# A nanobody against an Aha1-like domain, mutation by mutation

The binder covers a largely helical surface and the neighbouring strands of its target, an Activator of Hsp90 ATPase homologue 1/2-like C-terminal domain-containing protein from Bacteroidota. All structures and effects on binding here are computed predictions, not measurements.

Target sequence: MAKIIRHQFFYSHPQETVWEYLTKPELMEQWLMKNDFQPIIGQDFQFRTNPIPGLNFDGIFYCKVLEIVPFSRLSYSWKSGPGEGKITLDSIVIWELKPTDKGTEVFLEHSGFAKKENLDFYNGLYTGWLEKFDKIKNLLDAAEHGTINA

Starting nanobody: QVQLVESGGGLVQAGGSLRLSCAASGSTSSIKVTGWYRQAPGKQRELVAAISSSGATSYADSVKGRFTISRGNAKNTVYLQMNSLSVEDTAVYYCAAYPKNLALLVGSGDKYGYWGQGTQVTVSS

Predicted complex (target, then binder):
């Protein structure tokens, strides 16, 4: 049975502002990882972080942009492995944004953890992604209040 | 530095409900994510639900719609409301708390988290 990460959080911020934190590399770096993301369907990009040798992970996620519906939906592939062209995790990340009267509902789906050897990856990304929702919230709140009031 | 104490486990009939509690003490301000895990006999431990310090939640597919994770008013207690229980929910339930800097720490759940001793939930038919 395949494991799928599904997270949901509400931000009291406009859909367009939340979208910037998902699609601008300089903003994504503040809450996720160093990256060269470009919002162009088919574009290859990477996230880079520290290696974890015990998980056959060289610190690089190899990604390709799959879908973009401006302000609403972003998906990309999420591949990782020990390096040298080997891939042990081949997965898909989907972000969806839905506007509300008071802000934006954000949904994350991360799928492709079909093999049991990917269970540690699933568990780590599950909690890691959830903590990232808090980081985005703090950045959104600080940008609205802290920089204006300082 | 963080101690977690689970409570609320027990025996319940199928279709019934239980509410588990996870009380944290010690350096609790460092906790960013709290999760509930379970382990049935002969099976691997599995994630059931998690909640961030700001209230973001997530659930395993097997419990979605039946279980609700929430945080108490004092923020040092996390609850798991379990409704519509079935025999397949029988397991030892563990609370785990994860400190700051779990920035996609792959494979880090057991290494970087604090764990309770577990509470038994048994669902009878």
């Amino acid at each position: 049975m395949a494991k799928i990460i599904r997270h949901q959080f509400f931000y009291s911020h406009p859909q367009e502002t939340v979208w910037e934190y998902l699609t601008k590399p300089e903003l994504m770096e503040q809450w996720l990882m160093k990256n060269d993301f470009q919002p162009i369907i088919g574009q290859d990009f990477q996230f880079r972080t520290n290696p974890i040798p015990g998980l056959n992970f060289d610190g690089i996620f190899y990604c390709k942009v799959l879908e973009i519906v401006p302000f609403s939906r972003l998906s990309y592939s999420w591949k990782s492995g020990p390096g040298e062209g080997k891939i042990t995790l081949d997965s898909i990340v989907i972000w969806e944004l839905k506007p509300t009267d008071k802000g934006t509902e954000v949904f994350l789906e991360h799928s492709g953890f079909a093999k049991k050897e990917n269970l540690d990856f699933y568990n780590g990304l599950y909690t890691g992604w959830l903590e990232k929702f808090d980081k985005i919230k703090n950045l959104l709140d600080a940008a609205e209040h802290g920089t204006i009031n300082a | 530095q963080v101690q977690l104490v689970e409570s609320g486990g027990g025996l319940v009939q199928a279709g019934g409900s239980l509410r588990l509690s996870c009380a944290a003490s010690g350096s609790t301000s460092s906790i960013k994510v709290t999760g509930w895990y379970r382990q049935a006999p002969g099976k691997q431990r599995e994630l059931v639900a998690a909640i961030s310090s700001s209230g973001a939640t997530s659930y395993a597919d097997s419990v979605k719609g039946r279980f609700t994770i929430s945080r108490g008013n004092a923020k040092n207690t996390v609850y798991l409301q379990m409704n519509s229980l079935s025999v397949e929910d029988t397991a030892v339930y563990y609370c785990a708390a994860y400190p700051k800097n779990l920035a996609l720490l792959v494979g880090s759940g057991d290494k970087y988290g604090y764990w309770g001793q577990g509470t038994q939930v048994t669902v009878s038919s």

Numbering runs sequentially along each chain, not by an antibody scheme. Initially, the nanobody's CDR2 loop hydrogen-bonds to target R6, H7, Y126 and D134, while CDR3 meets a hydrophobic pocket around target W78. Each step mutates the running best nanobody, and only improvements carry forward.

## Step 1: A103G

Problem: Does A103G compromise predicted binding?

Solution: No, it strengthens it in the model, and A103G is kept. Alanine and glycine at this CDR3 position both only graze target K132, but binder L105 now rests against target I52, F57 and F121. Glycine's flexibility may help the loop settle onto those hydrophobic residues.

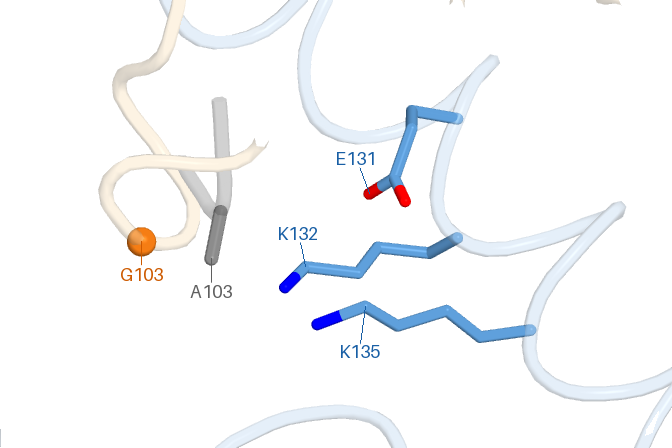
A103G, with the old side chain in gray, the new residue in orange and target E131, K132 and K135 in blue. These views use one predicted model apiece and draw its polar contacts as dashes; the text goes by what most predictions agree on, which may be fewer bonds.

## Step 2: T57R

Problem: Should T57R be avoided?

Solution: No, it boosts predicted binding and joins the running best. In CDR2, threonine brushes target H7, Q8 and L130, and arginine only L130. Binder S108 gains contact with target N123, but the local contacts do not explain the improvement.

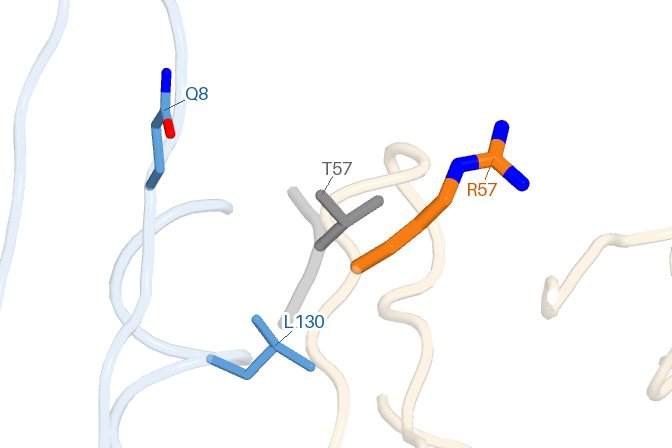
T57R beside target Q8 and L130.

## Step 3: S52R

Problem: Is the S52R variant expected to bind less well than the running best?

Solution: Yes, far less well in the model. This CDR2 serine hydrogen-bonds to target D134, whereas the arginine variant cannot be placed reliably. Although its charge complements aspartate, arginine is probably too large here.

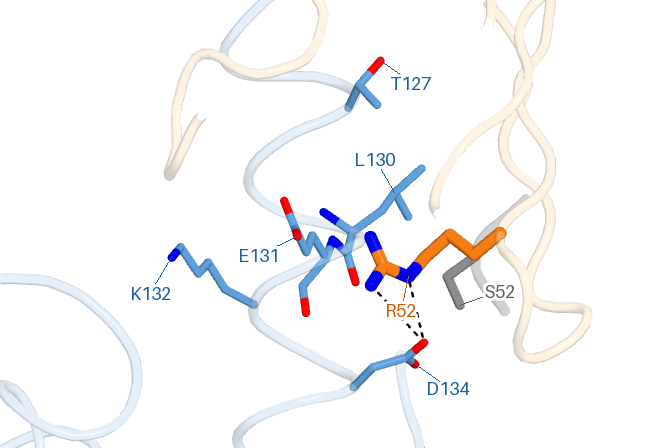
S52R with target T127, L130, E131 and D134.

## Step 4: L104Y

Problem: Imagine the running best with only L104Y changed. How would its affinity compare?

Solution: Predicted affinity is lower. The CDR3 leucine fills the pocket formed by target L32, M33, W78, L125, G128, W129 and K132. Tyrosine instead lies against target I52, F61 and L125, and binder L105 loses the contacts gained in step 1. The pocket seems to suit a branched aliphatic chain better than a polar-tipped ring.

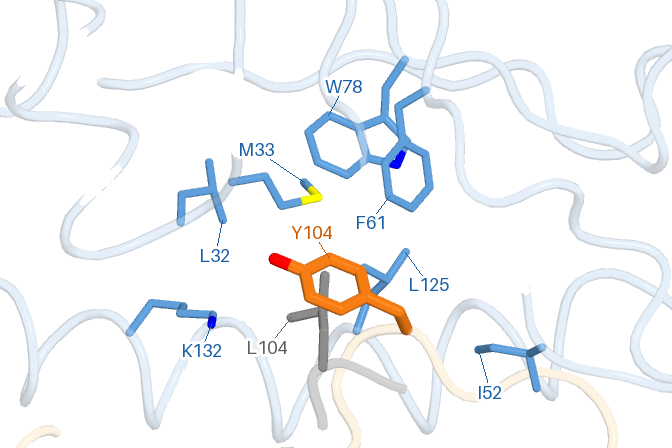
L104Y, with the old binder laid onto the new pose, among target I52, F61, W78 and L125.

## Step 5: K100T

Problem: Is the K100T variant a stronger or weaker binder than the running best?

Solution: Weaker, by prediction. In CDR3, lysine hardly reaches target E131, while threonine sits against it, and binder S108 trades target N123 for target L55. These changes offer no clear reason for the loss.

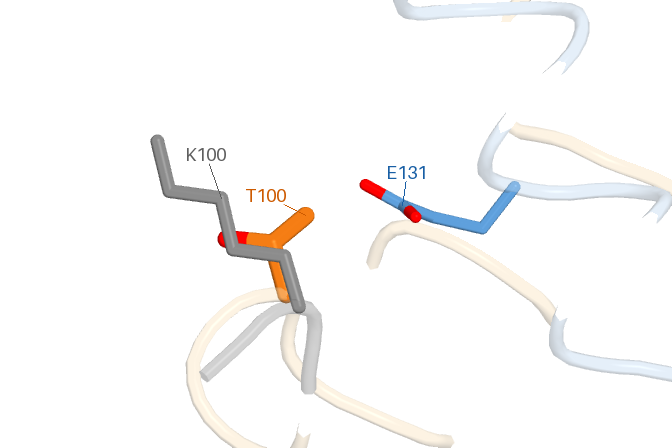
K100T next to target E131.

## Step 6: R57Y, N101S and L104G

Problem: Do R57Y, N101S and L104G together compromise binding?

Solution: They don't; predicted binding is much stronger, and all three carry forward. In CDR2, Y57 pairs its backbone with target Q8 and adds further hydrogen bonding and packing there, where arginine merely brushes target L130. In CDR3, S101 hydrogen-bonds to target E131, whereas asparagine has no steady partner. Binder G104 gives up the pocket and makes a backbone hydrogen bond to target K132.

The pose shifts, and binder L105 now fills that pocket, so it still holds a leucine. Binder V33, S54 and A56 gain contact with target L130, F9 and F133 respectively, while binder S53 and Y59 each lose a hydrogen bond. No single mutation can be credited.

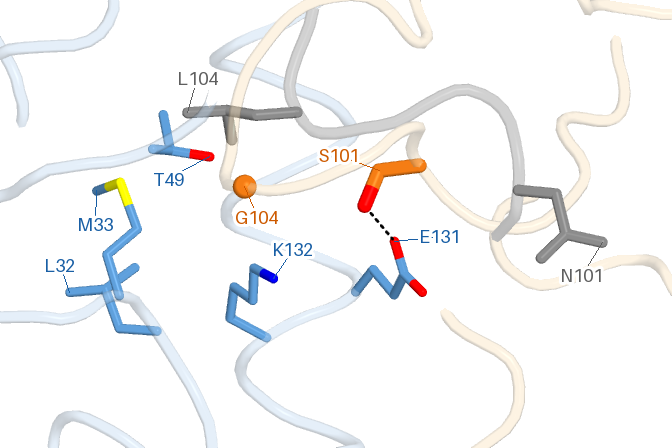
L104G and N101S, with the old binder laid onto the new pose, near target L32, M33, E131 and K132.

## Step 7: S58Y

Problem: Is S58Y a mutation to avoid?

Solution: Yes, predicted binding drops sharply. This CDR2 serine hydrogen-bonds to the target's R6 backbone and to target H7 and Y126, nestling against both rings. With tyrosine, no dependable pose emerges, which suggests there is no room for another ring.

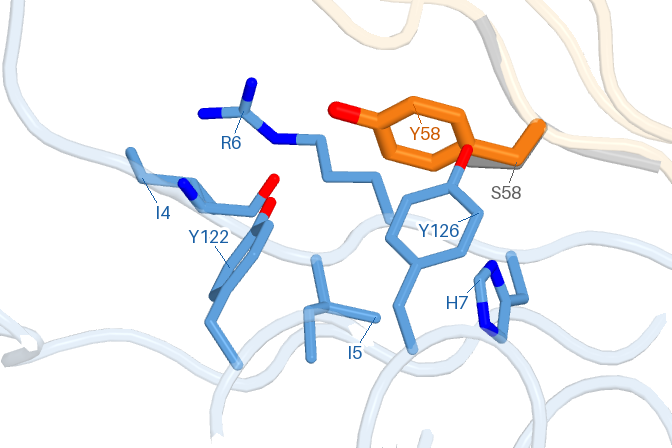
S58Y laid onto the earlier design's pose, with target R6, H7, Y122 and Y126.

## Step 8: G55E

Problem: Does the G55E variant bind less well than the running best?

Solution: Yes, it is predicted to. Either residue at this CDR2 position only skims target F9, yet binder S101 loses a hydrogen bond to target E131. Binder D110 no longer sits close to the like charge of target D120, evidently without making up the difference. Glycine may allow a loop shape that glutamate disfavors.

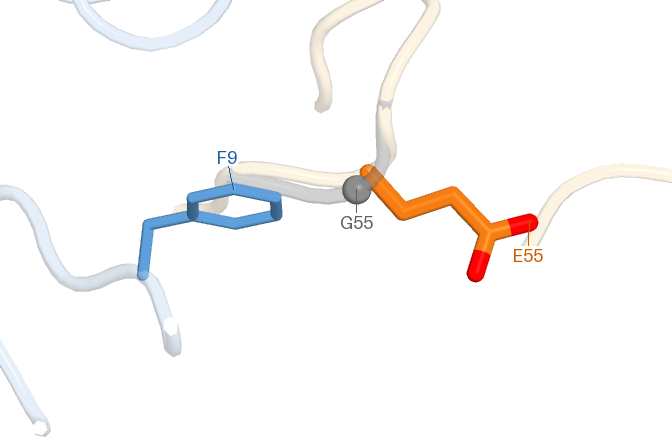
G55E beside target F9.

## Step 9: S54G, G55R and S58V

Problem: Picture the running best with S54G, G55R and S58V. How would its affinity compare?

Solution: Computed affinity is far lower, and the binder's placement becomes uncertain. CDR2 loses the S54 hydroxyl that bonds to target D134 and the S58 hydroxyl serving target R6, H7 and Y126, while arginine replaces the glycine near target F9. Any of these could contribute.

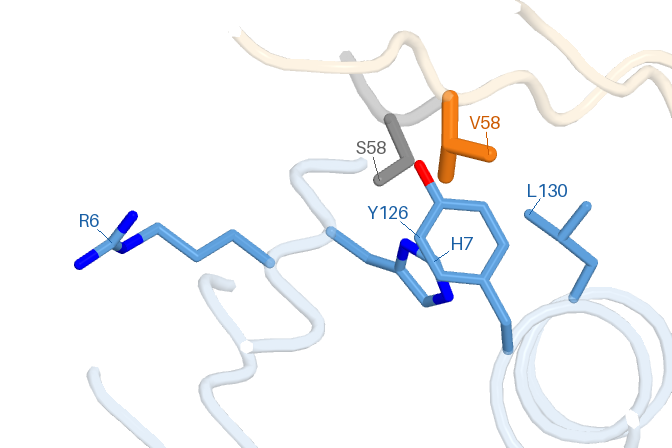
S58V with target R6, H7, Y126 and L130.

## Step 10: Y57Q, S58N and G104P

Problem: Do Y57Q, S58N and G104P make a stronger or weaker binder?

Solution: Much weaker, according to the prediction. Binder Q57 loses tyrosine's bonds to target Q8, although N58 keeps serine's partners. Binder P104, which has no backbone NH, exchanges the hydrogen bond to target K132 for contact with target M33, F61 and L125. The pose shifts, and binder S54 loses packing against target F9 and D134. The individual effects cannot be separated here.

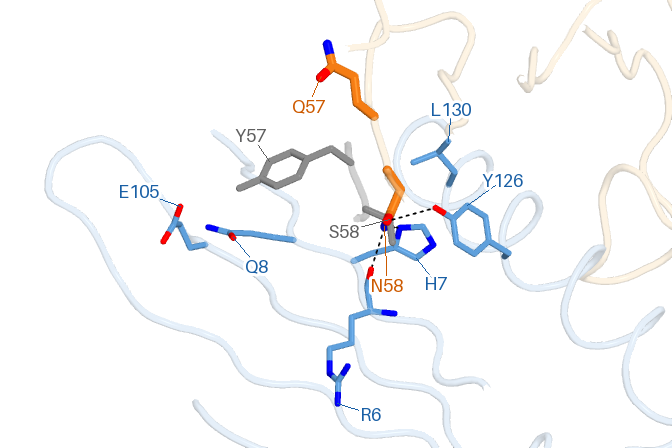
S58N and Y57Q with target R6, H7, Q8, Y126 and L130.

## Step 11: V106R

Problem: Tell me whether V106R compromises binding.

Solution: Yes, modelled binding suffers. The CDR3 valine tucks against target I52, F121 and L125, whereas arginine only grazes target G124 and G128. A long, charged chain appears poorly matched to this hydrophobic patch.

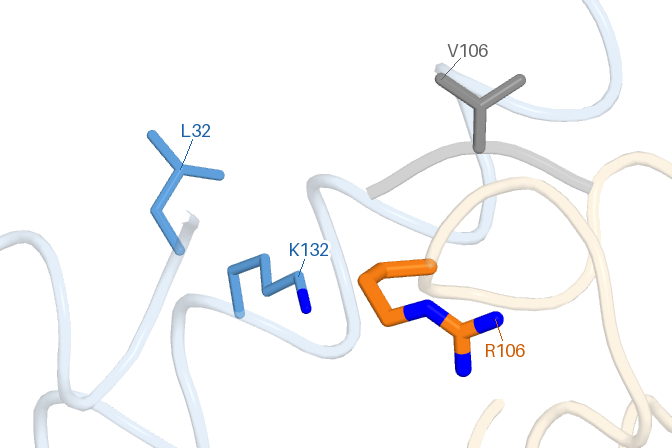
V106R, with the old binder laid onto the new pose, and target L32 and K132.

## Step 12: S54R, L105S and V106I

Problem: Should the combination of S54R, L105S and V106I be avoided?

Solution: Yes, expected binding drops. In CDR2, R54 keeps the backbone bond to target D134 but loses the side-chain bond, reaching target N138 and bringing its positive charge near target K137. In CDR3, S105 leaves the leucine pocket largely empty, while I106 adds target F57 and F61 to valine's contacts. The vacated pocket and charge repulsion plausibly outweigh that extra packing, though neither is isolated.

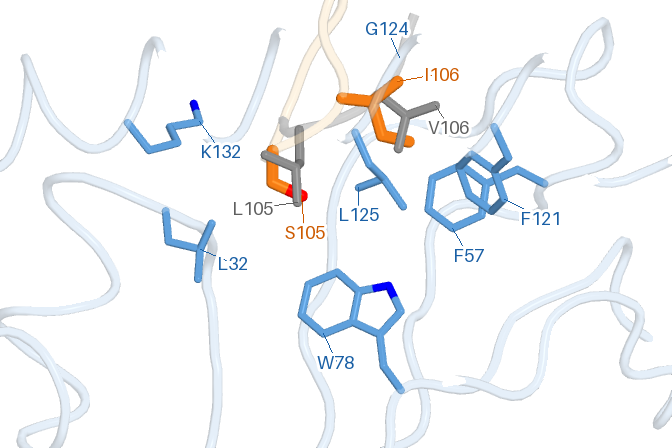
V106I and L105S with target L32, F57, W78, F121 and L125.

## Step 13: S58N

Problem: Does the variant with S58N alone bind less well than the running best?

Solution: Yes, its predicted binding is far weaker. Asparagine still bonds to target R6 and H7 but loses target Y126. Nearby, binder S54 parts from target F9, and binder A56 from target L130 and F133, while binder G103 gains a backbone bond to target T49. Even modest extra bulk seems to unsettle CDR2, which may also account for some of the loss in step 10.

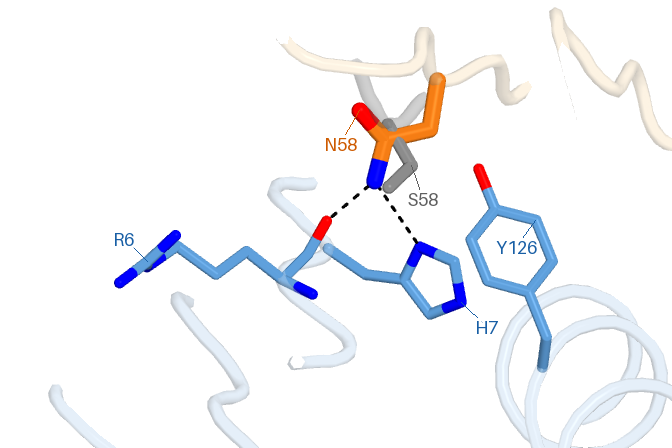
S58N with target R6, H7 and Y126.

## Step 14: G103D, G104R and L105K

Problem: Suppose the running best carries G103D, G104R and L105K. How would its affinity compare?

Solution: It is predicted to be lower. In CDR3, neither D103 nor R104 finds a steady partner, so the light touch on target T49 and the backbone bond to target K132 disappear. Of leucine's pocket contacts, binder K105 retains only target K132, and binder V106 loses target F121. Burying a charge is costly, which may keep lysine out, but the lost glycines could also matter.

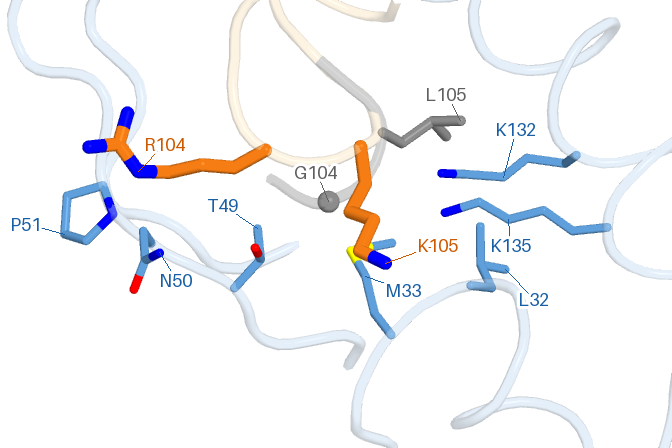
L105K and G104R with target L32, M33, T49 and K132.

## Step 15: G104Y

Problem: Is the G104Y variant stronger or weaker than the running best?

Solution: Its computed binding is weaker. Tyrosine forfeits glycine's backbone hydrogen bond to target K132 and only brushes target L32, M33 and K132. With binder L105 in the pocket, a ring here probably has little to fill.

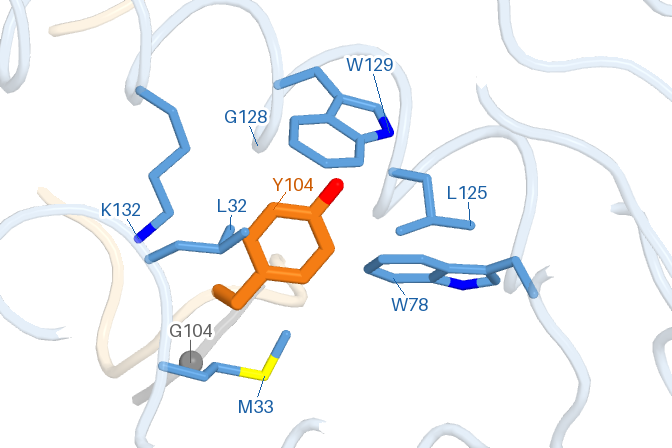
G104Y with target L32, M33, W78 and K132.

## Step 16: A56L, Y57T and S101N

Problem: Would A56L, Y57T and S101N compromise binding?

Solution: Yes, predicted binding falls steeply. In CDR2, L56 keeps alanine's contacts with target F9 and F133 but loses target L130, and binder T57 no longer bonds to target Q8. In CDR3, N101 loses serine's hydrogen bonds to target E131. This fits a role for the bonds gained in step 6, though the bulkier leucine may share the blame.

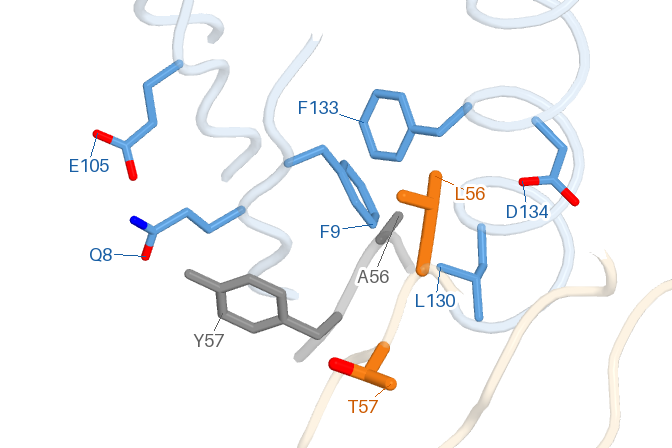
A56L and Y57T with target Q8, F9, L130 and F133.

## The overall best design

The best design comes from step 6. It differs from the start by T57Y, N101S, A103G and L104G, and is predicted to bind far better, with a confidently modelled interface.

Final sequence: QVQLVESGGGLVQAGGSLRLSCAASGSTSSIKVTGWYRQAPGKQRELVAAISSSGAYSYADSVKGRFTISRGNAKNTVYLQMNSLSVEDTAVYYCAAYPKSLGGLVGSGDKYGYWGQGTQVTVSS

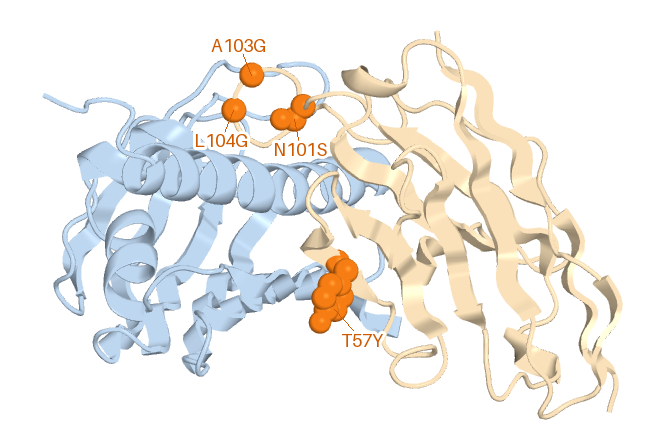
The whole final complex, with the target in pale blue, the binder in pale orange and side chains that differ from the start as orange spheres.

## What this target wants from a binder

In CDR2, the predictions favor small polar side chains: S52 and S54 bonding to target D134, and S58 bonding to target R6, H7 and Y126. They also favor glycine at 55. The best design places a compact A56 against target F9, L130 and F133, and Y57 along target Q8, though neither is tested alone.

In CDR3, they favor a leucine in the pocket around target W78, supplied by L105, and a hydrophobic residue such as V106 on target I52, F121 and L125. Glycines at 103 and 104 probably help the loop fit, while S101 bonds to target E131. In the framework, L47 rests on target Y126 and D61 forms a salt bridge with target R6, both untested by mutation.

The predictions argue most strongly against arginine at binder position 52 and anything larger than serine at 58. They also disfavor glutamate at 55, threonine at 100, tyrosine at 104 and arginine at 106, and, on evidence from combined mutations only, polar or charged replacements for L105.